Editing a helical minibinder against an OmpH family protein

The starting design was a 67-residue minibinder with three helices, modelled against an OmpH family outer membrane protein from Thiothrix lacustris.

Target sequence: MTDDEKFARVDMRRINEASLVFHDIEVQVNHLFKELAIRLDTKAKDLMKTEKKLEKKAKIMDAAALVAEVNLLNHQKQEIQEELKIDRQRLEKAYVDARSVMNRKITEVIETIAIKEGYSAVFEVSALVSDERDDITDDVIRQMNDIVTSYKIDY

Starting binder sequence: MARRFADGSVDREDRRRFRASFRPLAEREFERLRGSFSSLDARLIEASGGDPDEYWRELWDLLFDDD

A model of the two together, with the target as the first chain:
């Protein structure tokens, strides 16, 4: 008489692709990308106007004055780059934090299924070379989509 | 229950996913800034011993530098 432990497998990639809450997070991030792009485009266009004015008067300017104006223009370009870096860091943190909360929820769902179905362990498919064990991926996706479909990022 | 999810590796994968989605925006906005780059700026950078194309490469790397 053989006493077999019961194991399951789960595909986290499929969960990421099919969970409605992750799609909602992507929509929120894409909206903020569009807002960022508009702000930066406006600043870039303002710099282009300043640059064209400088080009028109450059041939009649004192050399030291021209160098000073070009240096100021380059500093303004660097400020736009620094702003984009800060905005990227803030949005990246909001994205990663939101996904961390939802990944903890996925772990709770996996644990709930394991207890209910009597699994001793659940393995992520990337840790397995070849496996025909029970696949609970679709059950995890269904439960996640029943529990949560949206999650407000903290931006 | 056996779990293989290290917190650090999940966060690193999520950062990579975000940056892959963000990169097209960054490339488009840098191209707009590069397009505003005047021939005057290029001559002054070259006169100081610089390379305008290297300047743009350095700025692109700045977006993904995690301090």
């Amino acid at each position: 008489m053989t006493d077999d432990e019961k194991f399951a497998r789960v595909d986290m990639r499929r969960i990421n692709e099919a969970s409605l809450v992750f799609h909602d997070i992507e929509v929120q991030v894409n909206h903020l990308f569009k807002e960022l792009a508009i702000r930066l485009d406006t600043k870039a266009k303002d710099l282009m106007k300043t640059e064209k004015k400088l080009e028109k008067k450059a041939k009649i300017m004192d050399a030291a004055a021209l160098v000073a104006e070009v240096n100021l223009l380059n500093h303004q370009k660097q400020e736009i780059q620094e702003e984009l870096k800060i905005d990227r860091q803030r949005l990246e943190k909001a994205y990663v934090d939101a996904r961390s909360v939802m990944n903890r929820k996925i772990t709770e769902v996996i644990e709930t299924i394991a207890i209910k179905e009597g699994y001793s362990a659940v393995f992520e498919v990337s840790a397995l070379v070849s496996d025909e064990r029970d696949d609970i991926t679709d059950d995890v996706i269904r439960q996640m989509n029943d529990i949560v479909t949206s999650y407000k990022i903290d931006y | 229950m056996a779990r293989r999810f290290a917190d650090g590796s999940v966060d690193r994968e999520d950062r990579r996913r975000f940056r892959a989605s963000f990169r097209p925006l960054a490339e488009r906005e840098f191209e707009r800034l590069r397009g505003s780059f005047s021939s005057l700026d290029a001559r002054l950078i070259e006169a100081s011993g610089g390379d305008p194309d290297e300047y743009w490469r350095e700025l692109w790397d700045l977006l993904f530098d995690d301090d």

The binder's first helix lay along the target's helices, setting Phe18, Phe22 and Leu25 against a hydrophobic patch around target Phe33. Binder Asp14, Arg19 and Arg32 formed salt bridges with target Arg99, Glu92 and Asp41, respectively. The other two helices added further contacts, and the N-terminal loop reached the target's strands. All structures and binding outcomes described here are computational estimates, not measurements.

The first step changed phenylalanine 37 to valine and aspartate 66 to glycine, and predicted binding stayed about the same. Both loop residues had only grazed the target, the former at Glu51 and Lys77 and the latter at Arg88. Their replacements made no lasting contact, and the starting design remained the current lead.

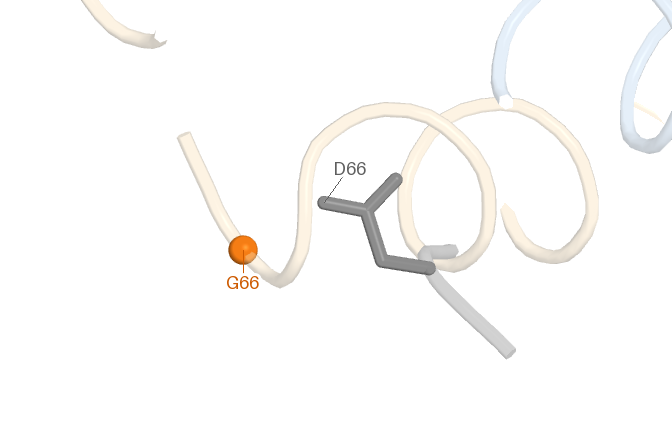
Aspartate 66 to glycine is shown with the old binder laid onto the new pose, old in gray and new in orange; target residues, blue in close-ups, are too distant to appear here. In every panel, a dashed line is a polar contact in that particular model; a bond that most other predictions lack is treated as absent in the text.

Valine 10 to glutamine with leucine 62 to tyrosine was predicted to strengthen binding. In the third helix, Tyr62 kept the leucine's contact with target Lys85, added a backbone hydrogen bond to it, and hydrogen-bonded to target Glu82, which a leucine side chain cannot do. Loop position 10 stayed at the fringe, though its share was not isolated. Both edits were carried forward.

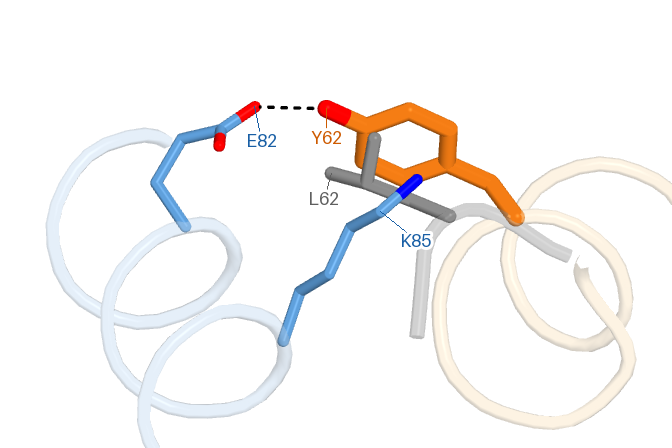
Leucine 62 to tyrosine is shown beside target Glu82 and Lys85.

After phenylalanine 5 to lysine and arginine 19 to tyrosine, the design was expected to be a far weaker binder. It could not be placed reliably on the target, so its contacts could not be read. Loop residue Phe5 had no stable contact in the current lead, whereas tyrosine could not replace Arg19's salt bridge to target Glu92, a plausible cost. Neither edit was kept.

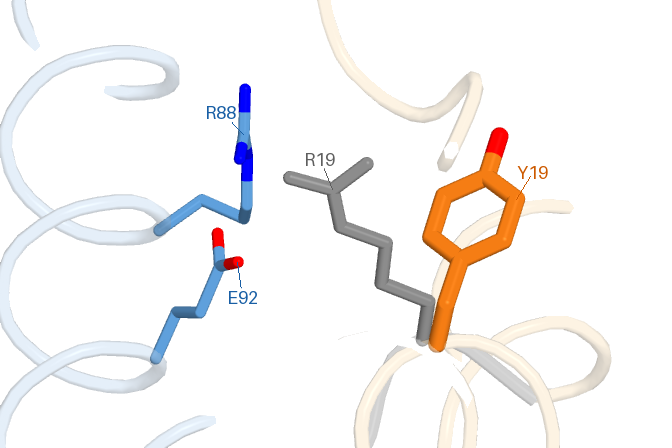
Arginine 19 to tyrosine is shown with target Arg88 and Glu92.

Leucine 25 to valine and serine 38 to asparagine left the design level by the score. The shorter valine still touched target Phe33 but no longer reached Leu36 or Ala37, and loop position 38 gave up its hydrogen bonds to target Glu51. These contacts appeared dispensable here, and the current lead stood.

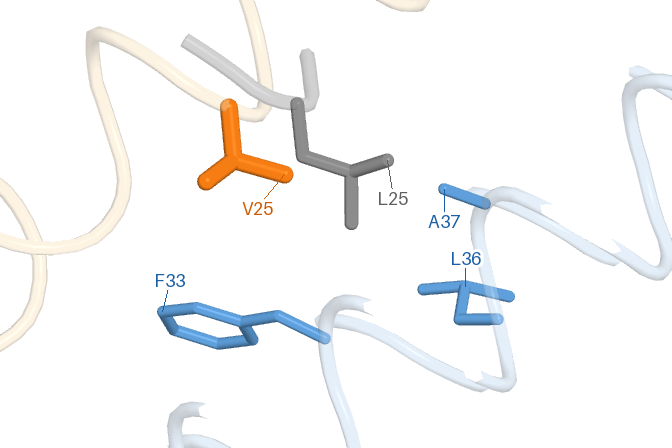
Leucine 25 to valine is shown near target Phe33, Leu36 and Ala37.

Two edits in the first helix, phenylalanine 18 to leucine and glutamate 29 to aspartate, were predicted to weaken binding greatly and were discarded. No dependable pose emerged. The Phe18 ring had nestled among target Val29, Phe33, Leu91 and Tyr95, a site that the smaller leucine may have underfilled. Aspartate, meanwhile, preserved a negative charge at a position that had lain near target Asp41.

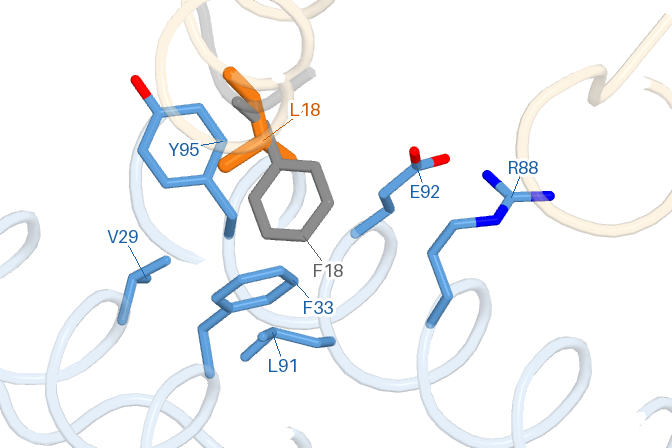
Phenylalanine 18 to leucine is shown among target Val29, Phe33, Leu91 and Tyr95.

With arginine 3 to glutamate and glutamate 29 to phenylalanine, the design outperformed the current lead in silico and replaced it. Position 3 made no stable contact in either form. Glu29 had rested on target Leu40, close to the like charge of target Asp41, whereas Phe29 packed against target Leu40, Ile80 and Leu84. Relieving repulsion while covering a hydrophobic surface was the likely benefit.

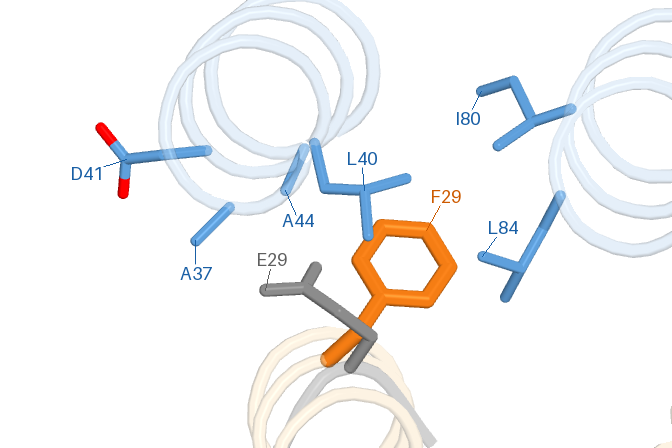
Glutamate 29 to phenylalanine is shown with target Leu40, Asp41, Ile80 and Leu84.

Aspartate 14 to glycine with arginine 19 to lysine gave a design predicted to bind worse. The first helix lost its salt bridges to both target Arg99 and Glu92. Lysine kept the positive charge yet only brushed that glutamate, and glycine may also have loosened the helix. The pair was dropped.

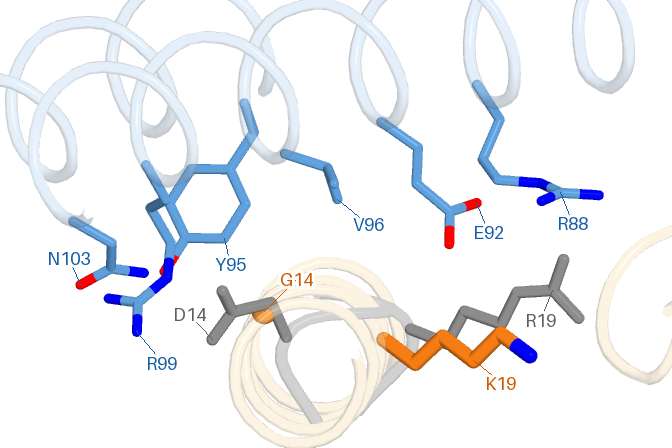
Aspartate 14 to glycine and arginine 19 to lysine are shown with target Arg88, Glu92, Val96 and Arg99.

Arginine 19 to phenylalanine and serine 39 to threonine proved far inferior by the score and were set aside. Phe19 found no steady partner, so the bridge to target Glu92 vanished, as did binder Arg15's contact with it. In the second helix, Thr39 only skimmed target Glu55, to which the serine had hydrogen-bonded. Repeated losses with position 19 edited suggested that its arginine mattered.

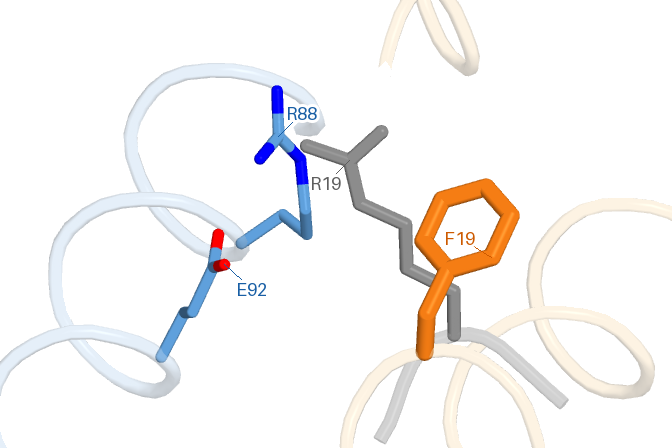
Arginine 19 to phenylalanine is shown beside target Arg88 and Glu92.

The next step, aspartate 41 to tyrosine with phenylalanine 64 to glutamate, was predicted to weaken binding. The second helix lost its salt bridge to target Lys77, and the tyrosine made no lasting contact in exchange. Position 64, in the third helix, lost only a faint touch on target Arg88. The current lead was retained.

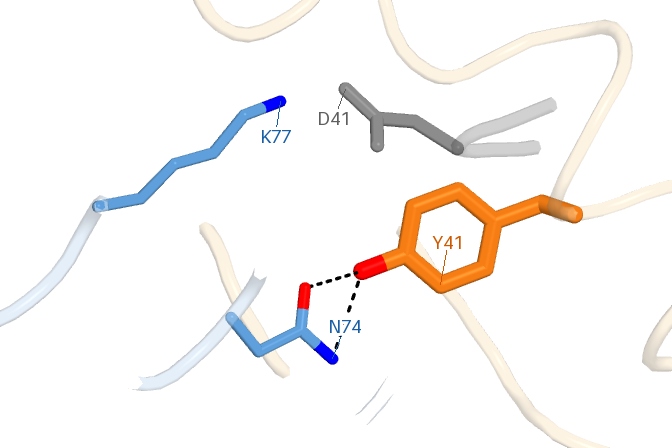
Aspartate 41 to tyrosine is shown near target Asn74 and Lys77.

Phenylalanine 37 to arginine and leucine 59 to glutamate made little difference to predicted binding and were not adopted. Glu59, in the third helix, leaned on target Gln81 as the leucine had. Arg37 abandoned the ring's packing against target Leu47, Glu51 and Lys77, and the contacts did not clearly explain why this was tolerated.

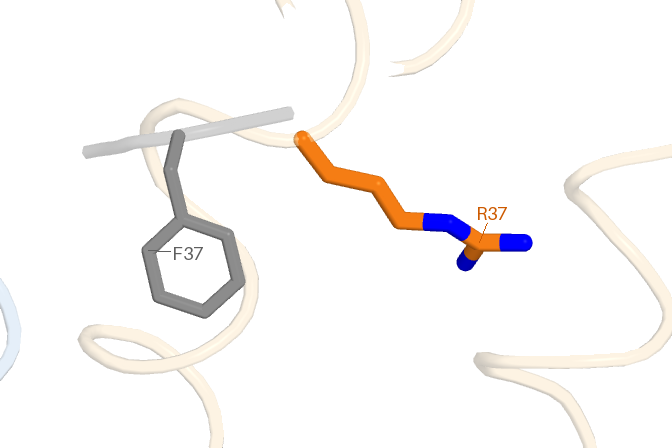
Phenylalanine 37 to arginine is shown with the old binder laid onto the new pose and no target residue near enough to draw.

A design carrying aspartate 11 to valine and phenylalanine 29 to serine underperformed in silico and was discarded. The small, polar serine scarcely reached target Leu40 and Leu84 and lost target Ile80, consistent with a need for hydrophobic bulk there. Val11, earlier in the same helix, also loosened the contact with target Val96.

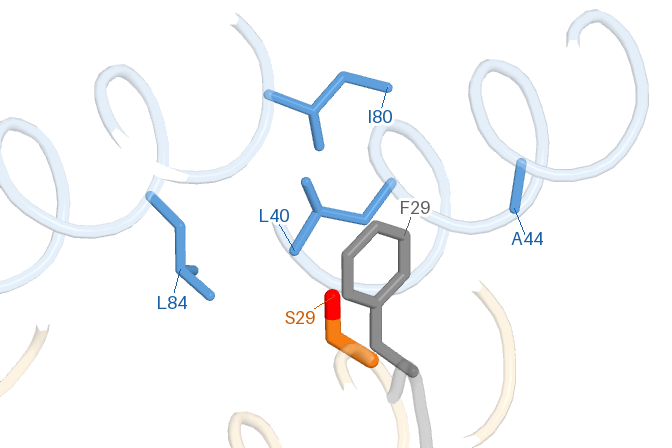
Phenylalanine 29 to serine is shown with target Leu40, Ala44, Ile80 and Leu84.

Alanine 2 to glycine and glutamine 10 to asparagine produced what was expected to be a stronger binder. Both loop residues touched the target less than before, but the pose shifted. Binder Glu3 and Arg4 gained backbone hydrogen bonds to target Glu111, and Arg4 settled against target Ala114. A more flexible N-terminus may have allowed this fit. The design became the current lead.

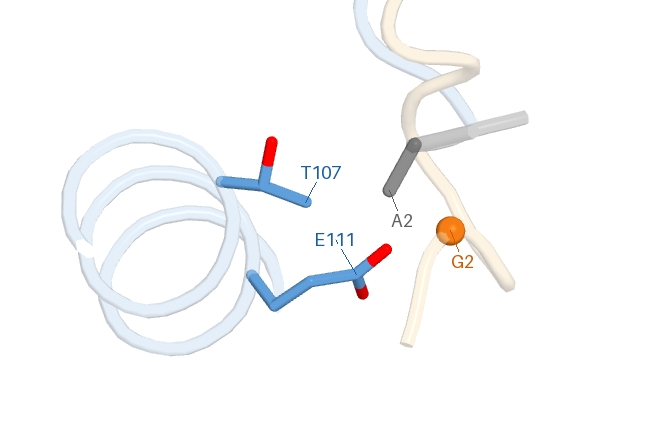
Alanine 2 to glycine is shown beside target Thr107 and Glu111.

Tyrosine 62 to glycine with leucine 63 to isoleucine was superior by the score, and both edits were carried forward. Gly62 surrendered the hydrogen bonds to target Glu82 and Lys85, while Ile63 kept the contacts with target Leu84 and Arg88 but not Gln81. These local losses did not explain the gain. The first helix may have seated better, since binder Phe18, Arg19 and Phe22 regained packing against target Phe33, Glu92 and Leu36, respectively.

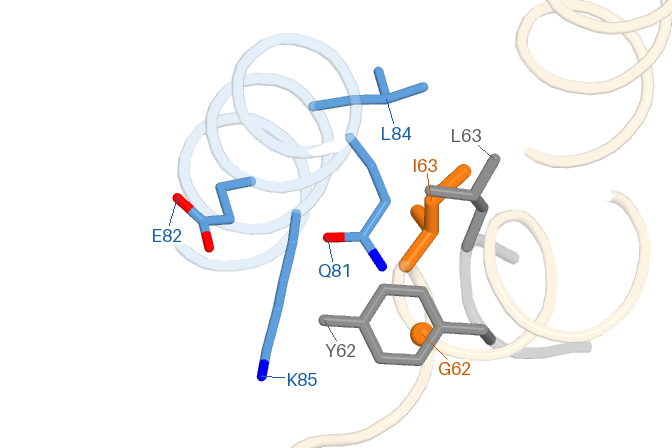
Tyrosine 62 to glycine and leucine 63 to isoleucine are shown with target Gln81, Glu82, Leu84 and Lys85.

Serine 39 to lysine and tryptophan 56 to tyrosine were predicted to weaken binding and were not kept. In the third helix, the broad tryptophan ring had lain against target Lys77, which the smaller tyrosine hardly reached. Ser39 had no stable contact by this stage, and lysine added only a glancing one with target Glu55.

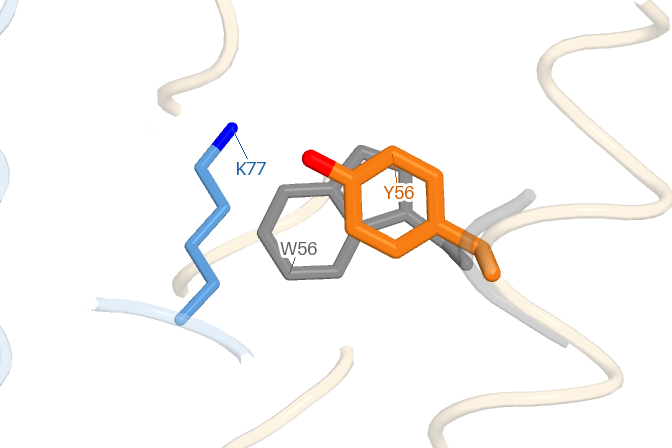
Tryptophan 56 to tyrosine is shown next to target Lys77.

Phenylalanine 37 to valine, now paired with arginine 57 to glutamine, underperformed in silico, leaving the current lead in place. Position 57, in the third helix, engaged the target in neither form. Phe37 had been packed against target Leu47, Glu51, Leu73 and Lys77, and valine lost most of this. The ring's closer fit in this pose could explain why an edit tolerated in the first step now accompanied a loss.

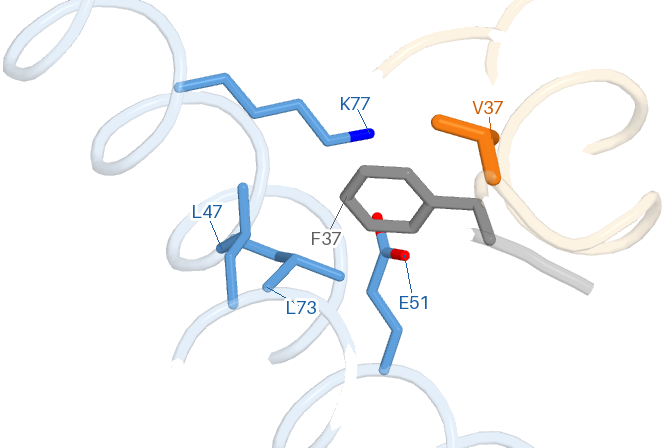
Phenylalanine 37 to valine is shown among target Leu47, Glu51, Leu73 and Lys77.

Combining serine 39 to lysine with serine 48 to alanine left predicted binding essentially unchanged, and the pair was not adopted. Neither second-helix position held a steady contact before or after. The apparent tolerance of Lys39 pointed to the removal of Trp56 as the likelier cause of the loss two steps earlier.

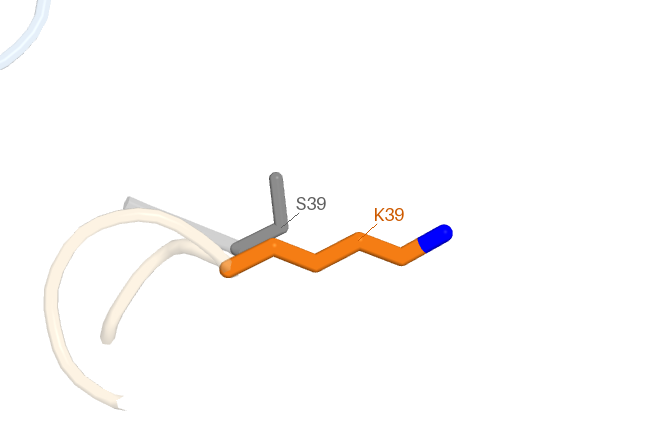
Serine 39 to lysine is shown with no target residue close enough to draw.

When serine 39 to lysine came with aspartate 41 to methionine, the design was expected to be a weaker binder and was dropped. Lys39 again found no partner. Met41 packed against target Val70 and Asn74, but this apparently did not repay the lost salt bridge to target Lys77, which tyrosine had also forfeited.

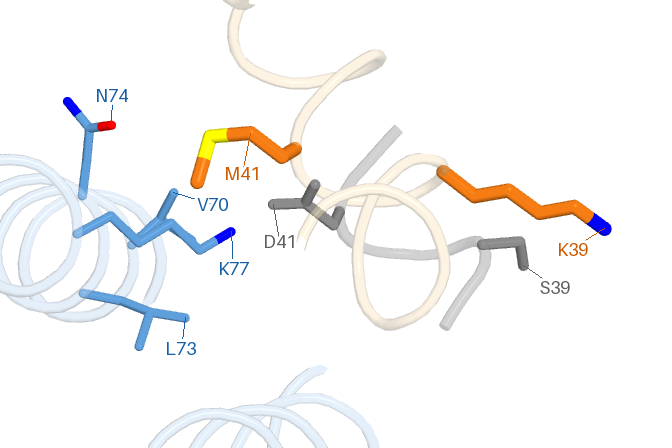
Aspartate 41 to methionine and serine 39 to lysine are shown with target Val70, Leu73, Asn74 and Lys77.

Methionine 1 to phenylalanine with phenylalanine 29 to tyrosine was inferior by the score and was not kept. Phe1 pressed on target Glu111, which methionine had only grazed, but binder Arg4 lost its contacts with target Glu111, Ala114 and Tyr119. Tyr29 stayed on target Leu40 while trading target Ala44 and Ile80 for Ala37 and Asp41, perhaps because its hydroxyl suited the hydrophobic site poorly. Either edit could have been responsible.

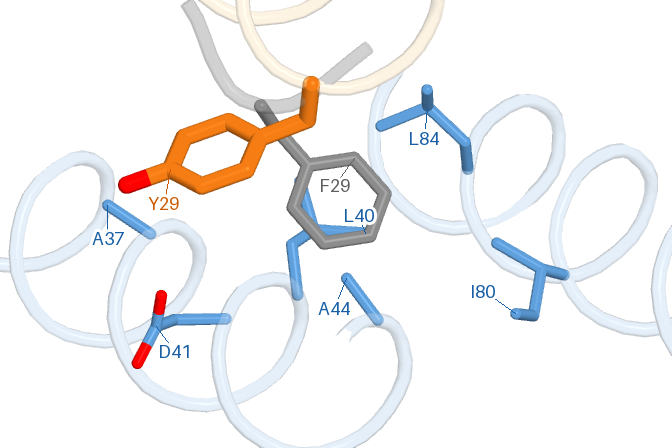
Phenylalanine 29 to tyrosine is shown with target Ala37, Leu40, Asp41, Ala44 and Ile80.

The best design overall was the one that introduced Gly62 and Ile63, and it also carried Gly2, Glu3, Asn10 and Phe29. It was predicted to bind far better than the starting design, with a confidently modelled interface.

Final binder sequence: MGERFADGSNDREDRRRFRASFRPLAERFFERLRGSFSSLDARLIEASGGDPDEYWRELWDGIFDDD

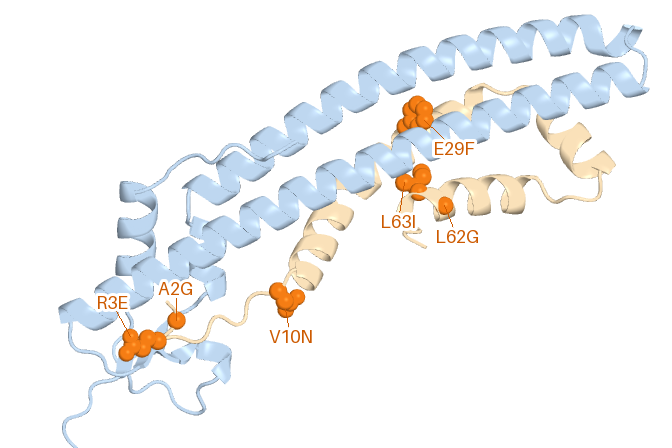
The final complex is shown with the target in pale blue, the binder in pale orange and the side chains that differ from the start as orange spheres.

Because edits came in pairs, the preferences at single positions remain inferences. The predictions favored a first helix presenting large hydrophobic rings: Phe18 toward target Val29, Phe33, Leu91 and Tyr95, the unedited Phe22 beside it, and Phe29 toward target Leu40 and Ile80. In the final pose they also favored bulky aromatics at binder positions 37 and 56, around target Lys77. Around this core they favored complementary charges, with binder Asp14, Arg19 and Asp41 facing target Arg99, Glu92 and Lys77, and an N-terminal loop able to offer its backbone to target Glu111. Binder positions 25, 38 and 48 appeared tolerant, and position 62 needed no large side chain. The predictions disfavored designs that broke those salt bridges, especially with an aromatic residue at position 19, that shrank the side chain at position 18, or that placed an acidic or hydroxyl-bearing one at position 29.